Client: How does an antibody grip a surface where greasy methionine and aromatic side chains lie among acidic groups that prefer water? My target is an inhibitor I9 domain-containing protein from Ustilaginomycotina.

Its sequence is: MAEHKPYMVIFKDGTPQSAIEEQKTKVQQAGGTIKQTFDSSIMKGFAATLPDSFAQELTTASVGGKHEHIEYVEPDSEVKTV

The starting Fv is: VH: EVQLVESGGGLVQPKGSLKLSCAASGFTFIKYGMNWVRQAPGKGLEWVARINHAFLNYVTYYADSVKDRFTISRDDSQSMLYLQMNNLKTEDTAMYYCVRGIYGYWGQGTSVTVSS VL: DIQMTQSPASLSASVGETVTITCRASGNINNWLAWFQQKQGKSPQLLVYNANNLADGVPSRFSGSGSGTQYSLKINSLQPEDFGSYYCQHTGSPLLTFGGGTKLEIK

This is the structural model for those sequences.
Amino acid sequence: MAEHKPYMVIFKDGTPQSAIEEQKTKVQQAGGTIKQTFDSSIMKGFAATLPDSFAQELTTASVGGKHEHIEYVEPDSEVKTV
Amino acid sequence: EVQLVESGGGLVQPKGSLKLSCAASGFTFIKYGMNWVRQAPGKGLEWVARINHAFLNYVTYYADSVKDRFTISRDDSQSMLYLQMNNLKTEDTAMYYCVRGIYGYWGQGTSVTVSS
Amino acid sequence: DIQMTQSPASLSASVGETVTITCRASGNINNWLAWFQQKQGKSPQLLVYNANNLADGVPSRFSGSGSGTQYSLKINSLQPEDFGSYYCQHTGSPLLTFGGGTKLEIK
Repeated sequence: MAEHKPYMVIFKDGTPQSAIEEQKTKVQQAGGTIKQTFDSSIMKGFAATLPDSFAQELTTASVGGKHEHIEYVEPDSEVKTV
Repeated sequence: EVQLVESGGGLVQPKGSLKLSCAASGFTFIKYGMNWVRQAPGKGLEWVARINHAFLNYVTYYADSVKDRFTISRDDSQSMLYLQMNNLKTEDTAMYYCVRGIYGYWGQGTSVTVSS
Repeated sequence: DIQMTQSPASLSASVGETVTITCRASGNINNWLAWFQQKQGKSPQLLVYNANNLADGVPSRFSGSGSGTQYSLKINSLQPEDFGSYYCQHTGSPLLTFGGGTKLEIK
């Protein structure tokens, strides 16, 4: 089983809620766990534990603004995996 | 275009204080964690401090070498990052860079010289 | 806490040569590694992220490789503009950890 670590997934402004929920579902299907959701007018995203390989896929897809919905993915230092 | 412009560097005596600023533009500042990284003349890169965004409660982190002397802060309404440097030592002499997130949009730096 | 050990500290090479710079992590970093180039008097610029992905605008003569604790940056067919300093960085933590750097000088 791949090691799971905490990550922040932050969405672009105007991302539909349905796309956010789809991404959460993809995280769960990859074996991750949603830990916290951020839903404000200025920032939408979630904190989750993810396999490193899945987090790297998301980062690669997002660098340079390339992902339709994800602005960035970064490791989350406030949450430590057990 | 992402821009980070540092200012506030200069010549200061040991035990003195200095406040650095970084003006951010071209991106939504409040969404990003921000860092200071320094480089002593002819030396490598040394991370100094980080401040998270609001959704991680603005939690701050410091390198051991600056802990209790430096304070990182931010003003999201003005898109500004700050570094308050107190009790300065000669080994704090460096170019100080403002850095967005982990993957490295860097400013051009502001020079701090701590000398008698 | 992850520590990054970079080698060599300095390297002399001629235009047209191929060079390799290495970075060793004190523990497994699972390809969370970036490479930066710093030309004299300038700030660092991202070259490679996630061990082997080229940043936008970086020439294909640069390549990154490695896994686990051992990573490399390879520069094929050196050009005059490639001389400067190179740093690795662990990116698997929001606390930025850099290698000691490699100064690449013209022979």

Consultant: It has to cover the nonpolar patches while giving buried polar groups new partners. All structures here are computer models, and the binding effects are predicted from them, not measured. Numbering runs sequentially along each chain, with no antibody scheme. I label antibody residues heavy or light; unlabelled residues are the target's. Each mutant is built on, and compared with, the best design so far, the incumbent.

Client: Does the mutant with heavy p.Arg50Glu, heavy p.Phe55Ile and light p.Asn53Tyr gain or lose affinity?

Consultant: Neither; predicted affinity is conserved, and the incumbent stays. Heavy position 50 loses its salt bridge to Glu74, while heavy His53 shifts its hydrogen bond from Tyr72 to that acid. Heavy Ile55 keeps Phe38 and Met43 and trades Ser40 for Met8, and light Tyr53 settles against Thr60. Gains may offset losses.

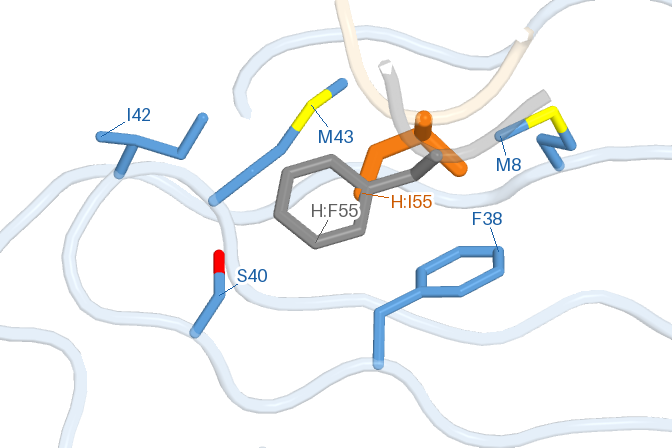
Heavy p.Phe55Ile, with the old side chain gray, the new one orange, and target residues including Met8, Phe38 and Met43 blue. Dashes in these pictures mark polar contacts in a single prediction; the text follows the consensus of the predictions, so the two can differ.

Client: Is the mutant with heavy p.Val59Tyr, light p.Trp32Tyr and light p.Pro94Gln predicted to bind more strongly?

Consultant: No, it appears comparable and is set aside. Light Tyr32 preserves the tryptophan's hydrogen bond to Tyr7, suggesting that another polar aromatic can serve. Heavy Tyr59 reaches Lys80 and light Gln94 bonds to the Pro75 backbone, without net benefit.

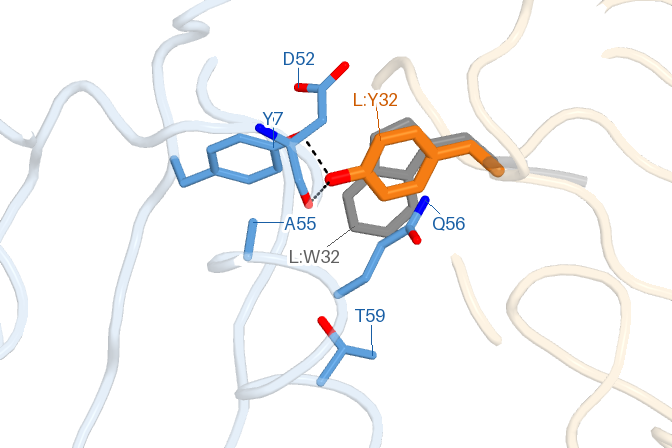
Light p.Trp32Tyr beside target Tyr7, Asp52 and Gln56.

Client: With heavy p.Lys31Tyr, light p.Asn31Val and light p.Trp32Tyr, is binding tightened or loosened?

Consultant: Loosened, by the look of the prediction, so none is kept. In the incumbent, heavy Lys31 forms salt bridges with Asp13 and Glu71, light Asn31 grazes Gln56, and light Trp32 lies against Tyr7. The mutant cannot be placed reliably, so its contacts are unknown. Losing the lysine's charge is a plausible cause, but that mutation is not isolated.

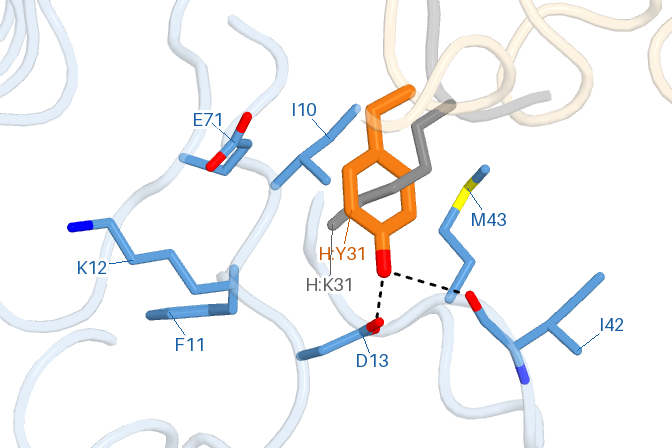
Heavy p.Lys31Tyr with target Phe11, Asp13, Met43 and Glu71.

Client: I claim that the heavy p.Tyr32Pro mutant and the incumbent bind about equally. True or false?

Consultant: True, as modelled, so the tyrosine stays. Proline gives up the hydrogen bond to Glu71 but still touches Tyr72. Either that bond matters little or new contacts elsewhere compensate.

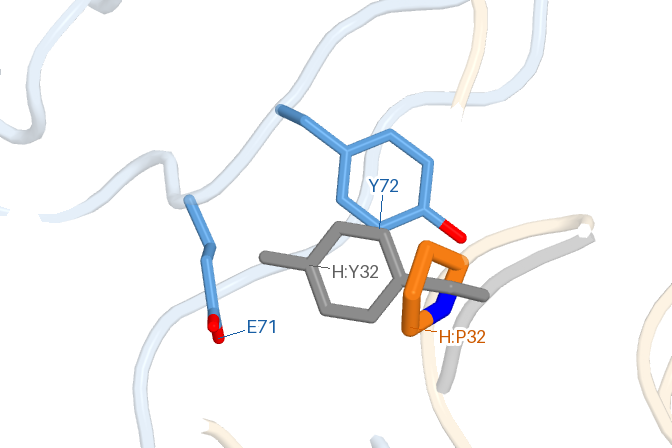
Heavy p.Tyr32Pro beside target Glu71 and Tyr72.

Client: Would light p.Tyr49Lys be expected to raise or lower binding?

Consultant: Lower it, most likely, and it is dropped. Both side chains at this framework position touch Val63, and light Asn53 even gains a hydrogen bond to Thr60, so contacts alone don't explain the predicted loss. Placing a charge against nonpolar valine may be costly.

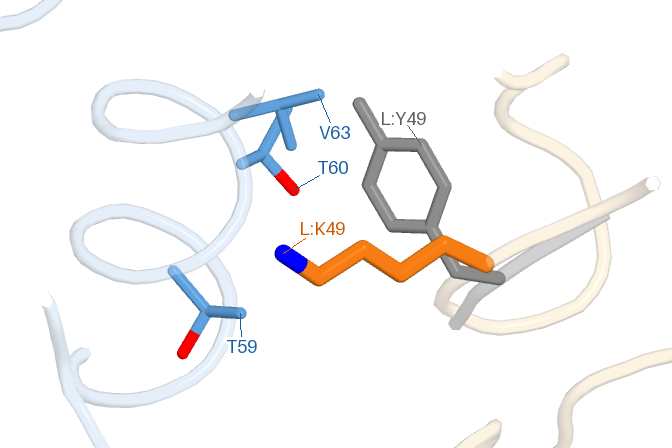
Light p.Tyr49Lys near target Thr59, Thr60 and Val63.

Client: Does heavy p.Leu56Phe bring a gain or loss of affinity?

Consultant: Neither; computed affinity holds, and leucine remains. The ring keeps the Met8 contact and extends to Phe38 and Asp76, while heavy His53 loses its bond to Tyr72. Extra nonpolar bulk seems to buy little here.

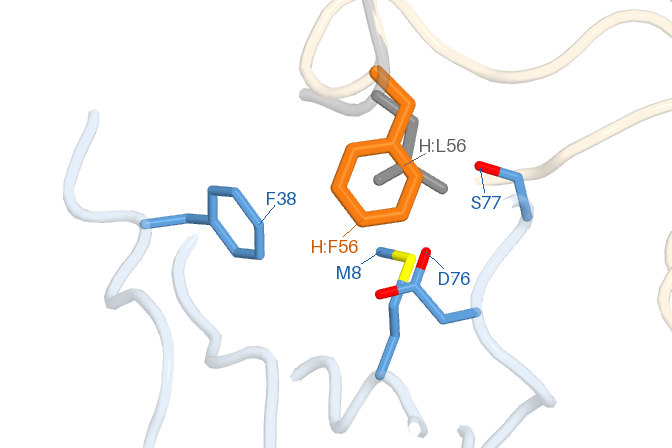
Heavy p.Leu56Phe among target Met8, Phe38 and Asp76.

Client: Is the light p.Tyr49Val mutant predicted to bind more strongly?

Consultant: Yes, it appears to, and it becomes the incumbent. Valine still meets Val63. Nearby, light Trp32 gains a hydrogen bond to Asp52, light Asn50 bonds to the Gln56 backbone, and light Asn53 rests on Thr60. A compact, uncharged side chain may let its neighbors settle better than tyrosine or lysine does.

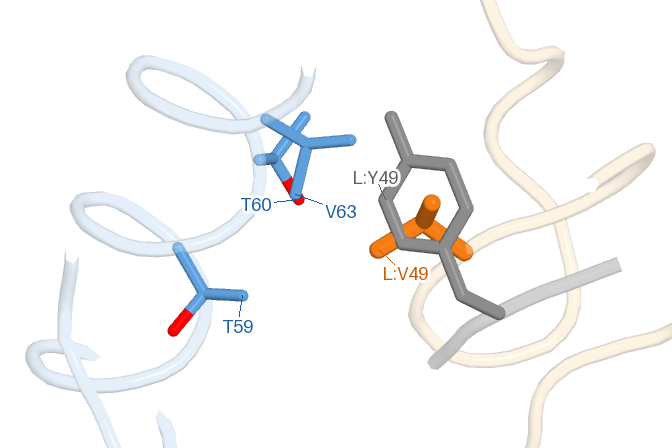
Light p.Tyr49Val near target Thr59, Thr60 and Val63.

Client: Does light p.Gly92Ile tighten or loosen binding?

Consultant: Seemingly neither, in the model, so glycine stays. Glycine only skims Pro75, and isoleucine merely brushes Pro75 and Lys5, so the added bulk apparently finds little to hold.

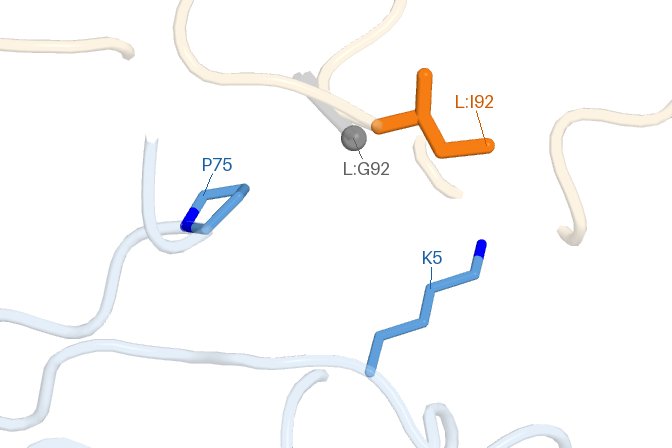
Light p.Gly92Ile with target Lys5 and Pro75.

Client: True or false: the mutant with heavy p.Arg50His, heavy p.Tyr103Leu and light p.Trp32Arg binds about as well as the incumbent?

Consultant: False; it is predicted to bind far worse and is discarded. Heavy His50 lacks the salt bridge to Glu74, and heavy Leu103 loses hold of Thr59. Light Arg32 pairs with Asp52 but surrenders the tryptophan's broad contact with target Tyr7, Ala55 and Gln56. A charge pair may be a poor substitute for that aromatic face, though no single mutation can take the blame.

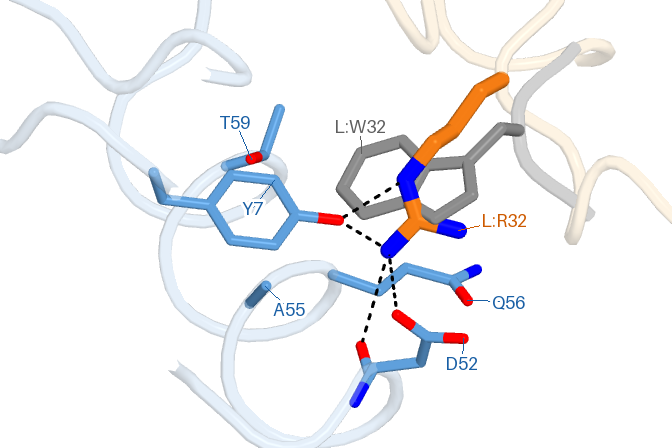
Light p.Trp32Arg beside target Tyr7, Asp52, Ala55 and Gln56.

Client: Should I expect heavy p.Gly101Tyr to raise or lower binding?

Consultant: Neither; expected binding is unchanged, and so is the incumbent. Like glycine, tyrosine hardly reaches Glu74. Its neighbors swap partners, apparently evenly: heavy Ile102 exchanges Pro75 for Tyr72, and heavy Tyr103 leaves Thr59 for the Ser62 backbone.

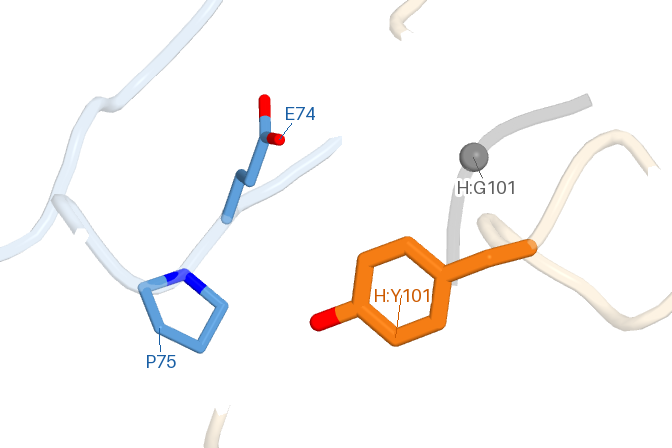
Heavy p.Gly101Tyr near target Glu74 and Pro75.

Client: Does the mutant with heavy p.Leu56His, heavy p.Gly101Asn and light p.Asn30His gain or lose affinity?

Consultant: Neither; modelled affinity is conserved, and nothing carries forward. Heavy His56 keeps Met8 and hydrogen-bonds to Asp76, and heavy Asn101 bonds to Glu74. However, light His30 forfeits the bond to Asp52, and contacts with Tyr72 and Thr59 lapse elsewhere, perhaps cancelling the gains.

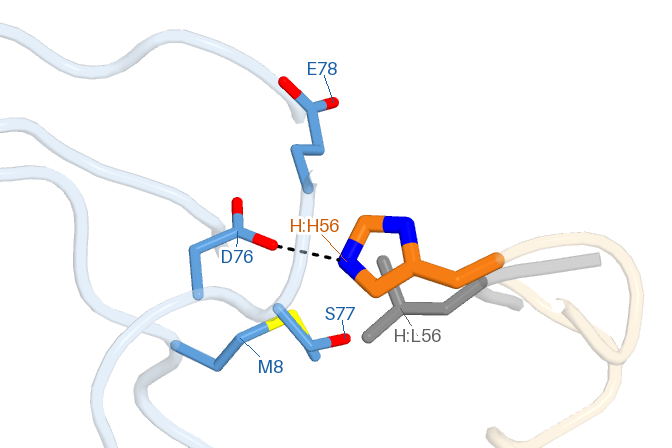
Heavy p.Leu56His with target Met8, Asp76 and Ser77.

Client: Is stronger binding predicted for heavy p.Leu56Arg?

Consultant: Yes, it appears stronger, making this the new incumbent. Leucine's contact with Met8 gives way to a hydrogen bond with Gln36 and a salt bridge with Asp76. Phenylalanine and histidine also reach Asp76 in mutants that show no gain, so arginine's length and full positive charge probably make the difference.

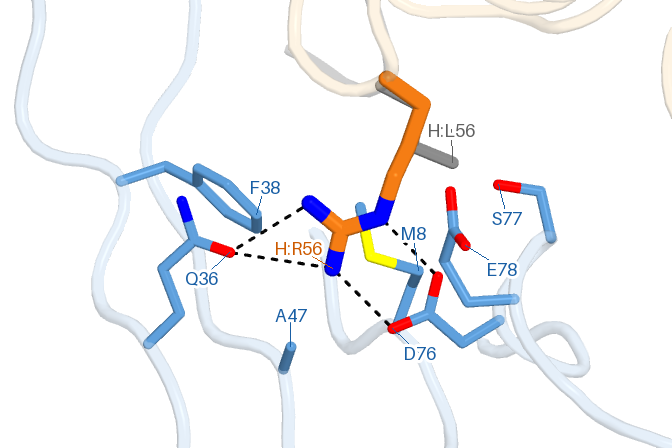
Heavy p.Leu56Arg among target Met8, Gln36 and Asp76.

Client: With light p.Asn53Ser, is binding tighter or looser?

Consultant: Seemingly neither, by prediction, so asparagine stays. The shorter serine all but lets go of Thr60, and light Val49 slips off Val63. Neither contact looks essential by itself.

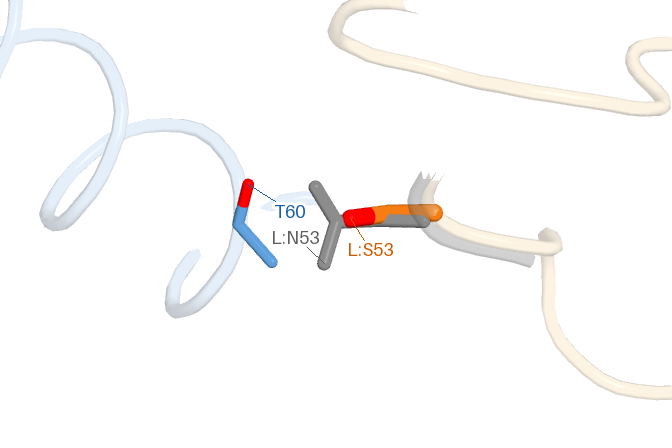
Light p.Asn53Ser beside target Thr60.

Client: Suppose I say the heavy p.Phe55Val mutant and the incumbent bind about equally. True or false?

Consultant: True, as computed, and phenylalanine is retained. Valine loses Ser40 and Ile42 but still covers Phe38 and Met43, as isoleucine does. Those nonpolar partners apparently don't require a ring.

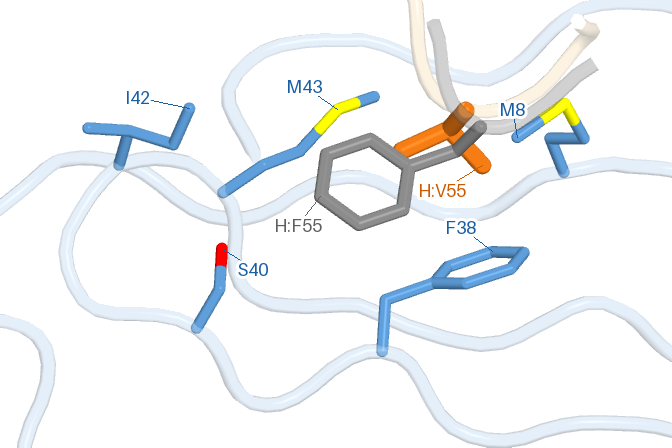
Heavy p.Phe55Val with target Phe38, Ser40, Ile42 and Met43.

Client: Would heavy p.Tyr105Gln, light p.Ala55Leu and light p.Pro94Arg together raise or lower binding?

Consultant: Raise it, the prediction suggests, and this mutant takes over. Light Pro94 simply rests on Ser77, whereas arginine forms salt bridges with Asp76 and Glu78 and hydrogen-bonds to the backbone there. Light Leu55 reaches Val63, which alanine does not, and heavy Gln105 gives up only a glancing touch on Gly64. Charge pairing is an attractive explanation, but the credit belongs to the set.

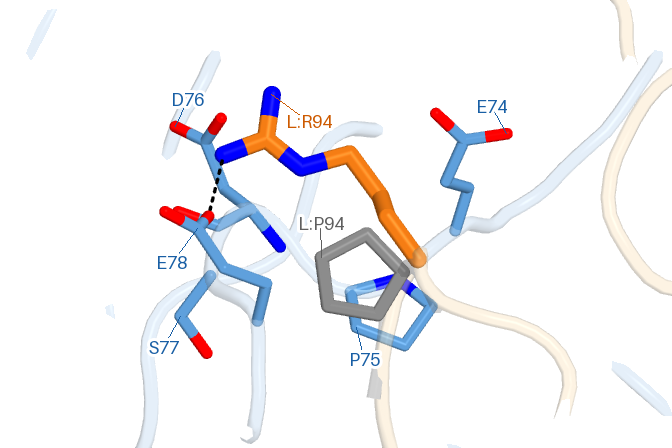
Light p.Pro94Arg along target Glu74, Asp76, Ser77 and Glu78.

Client: Which design is best overall?

Consultant: This incumbent, carrying heavy p.Leu56Arg and p.Tyr105Gln with light p.Tyr49Val, p.Ala55Leu and p.Pro94Arg. Its interface is modelled with confidence, and it is predicted to bind far better than the start.

Its sequence is: VH: EVQLVESGGGLVQPKGSLKLSCAASGFTFIKYGMNWVRQAPGKGLEWVARINHAFRNYVTYYADSVKDRFTISRDDSQSMLYLQMNNLKTEDTAMYYCVRGIYGQWGQGTSVTVSS VL: DIQMTQSPASLSASVGETVTITCRASGNINNWLAWFQQKQGKSPQLLVVNANNLLDGVPSRFSGSGSGTQYSLKINSLQPEDFGSYYCQHTGSRLLTFGGGTKLEIK

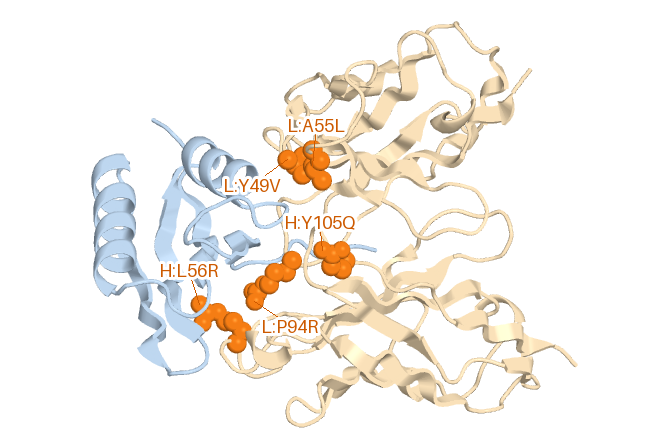
The whole final complex, with the target pale blue, the binder pale orange, and side chains that differ from the start as orange spheres.

Client: So what does this target want from a binder?

Consultant: The predictions favor long, positive side chains facing its acids. The clearest case is heavy Arg56 at Asp76. Light Arg94 at Asp76 and Glu78, heavy Lys31 at Asp13 and Glu71, and heavy Arg50 at Glu74 fit the pattern, although none is changed alone and one mutant loses heavy Arg50 without net cost.

They also favor an aromatic at light 32 against Tyr7 and the helix around Gln56, a nonpolar residue at heavy 55 over Phe38 and Met43, and aliphatic residues near Val63: valine at light 49 and possibly leucine at light 55.

Avoid lysine at light 49, and be wary of removing heavy Lys31 or stripping aromatic contacts and a salt bridge together. Bulk alone at heavy 56, heavy 101 or light 92 brings no predicted gain.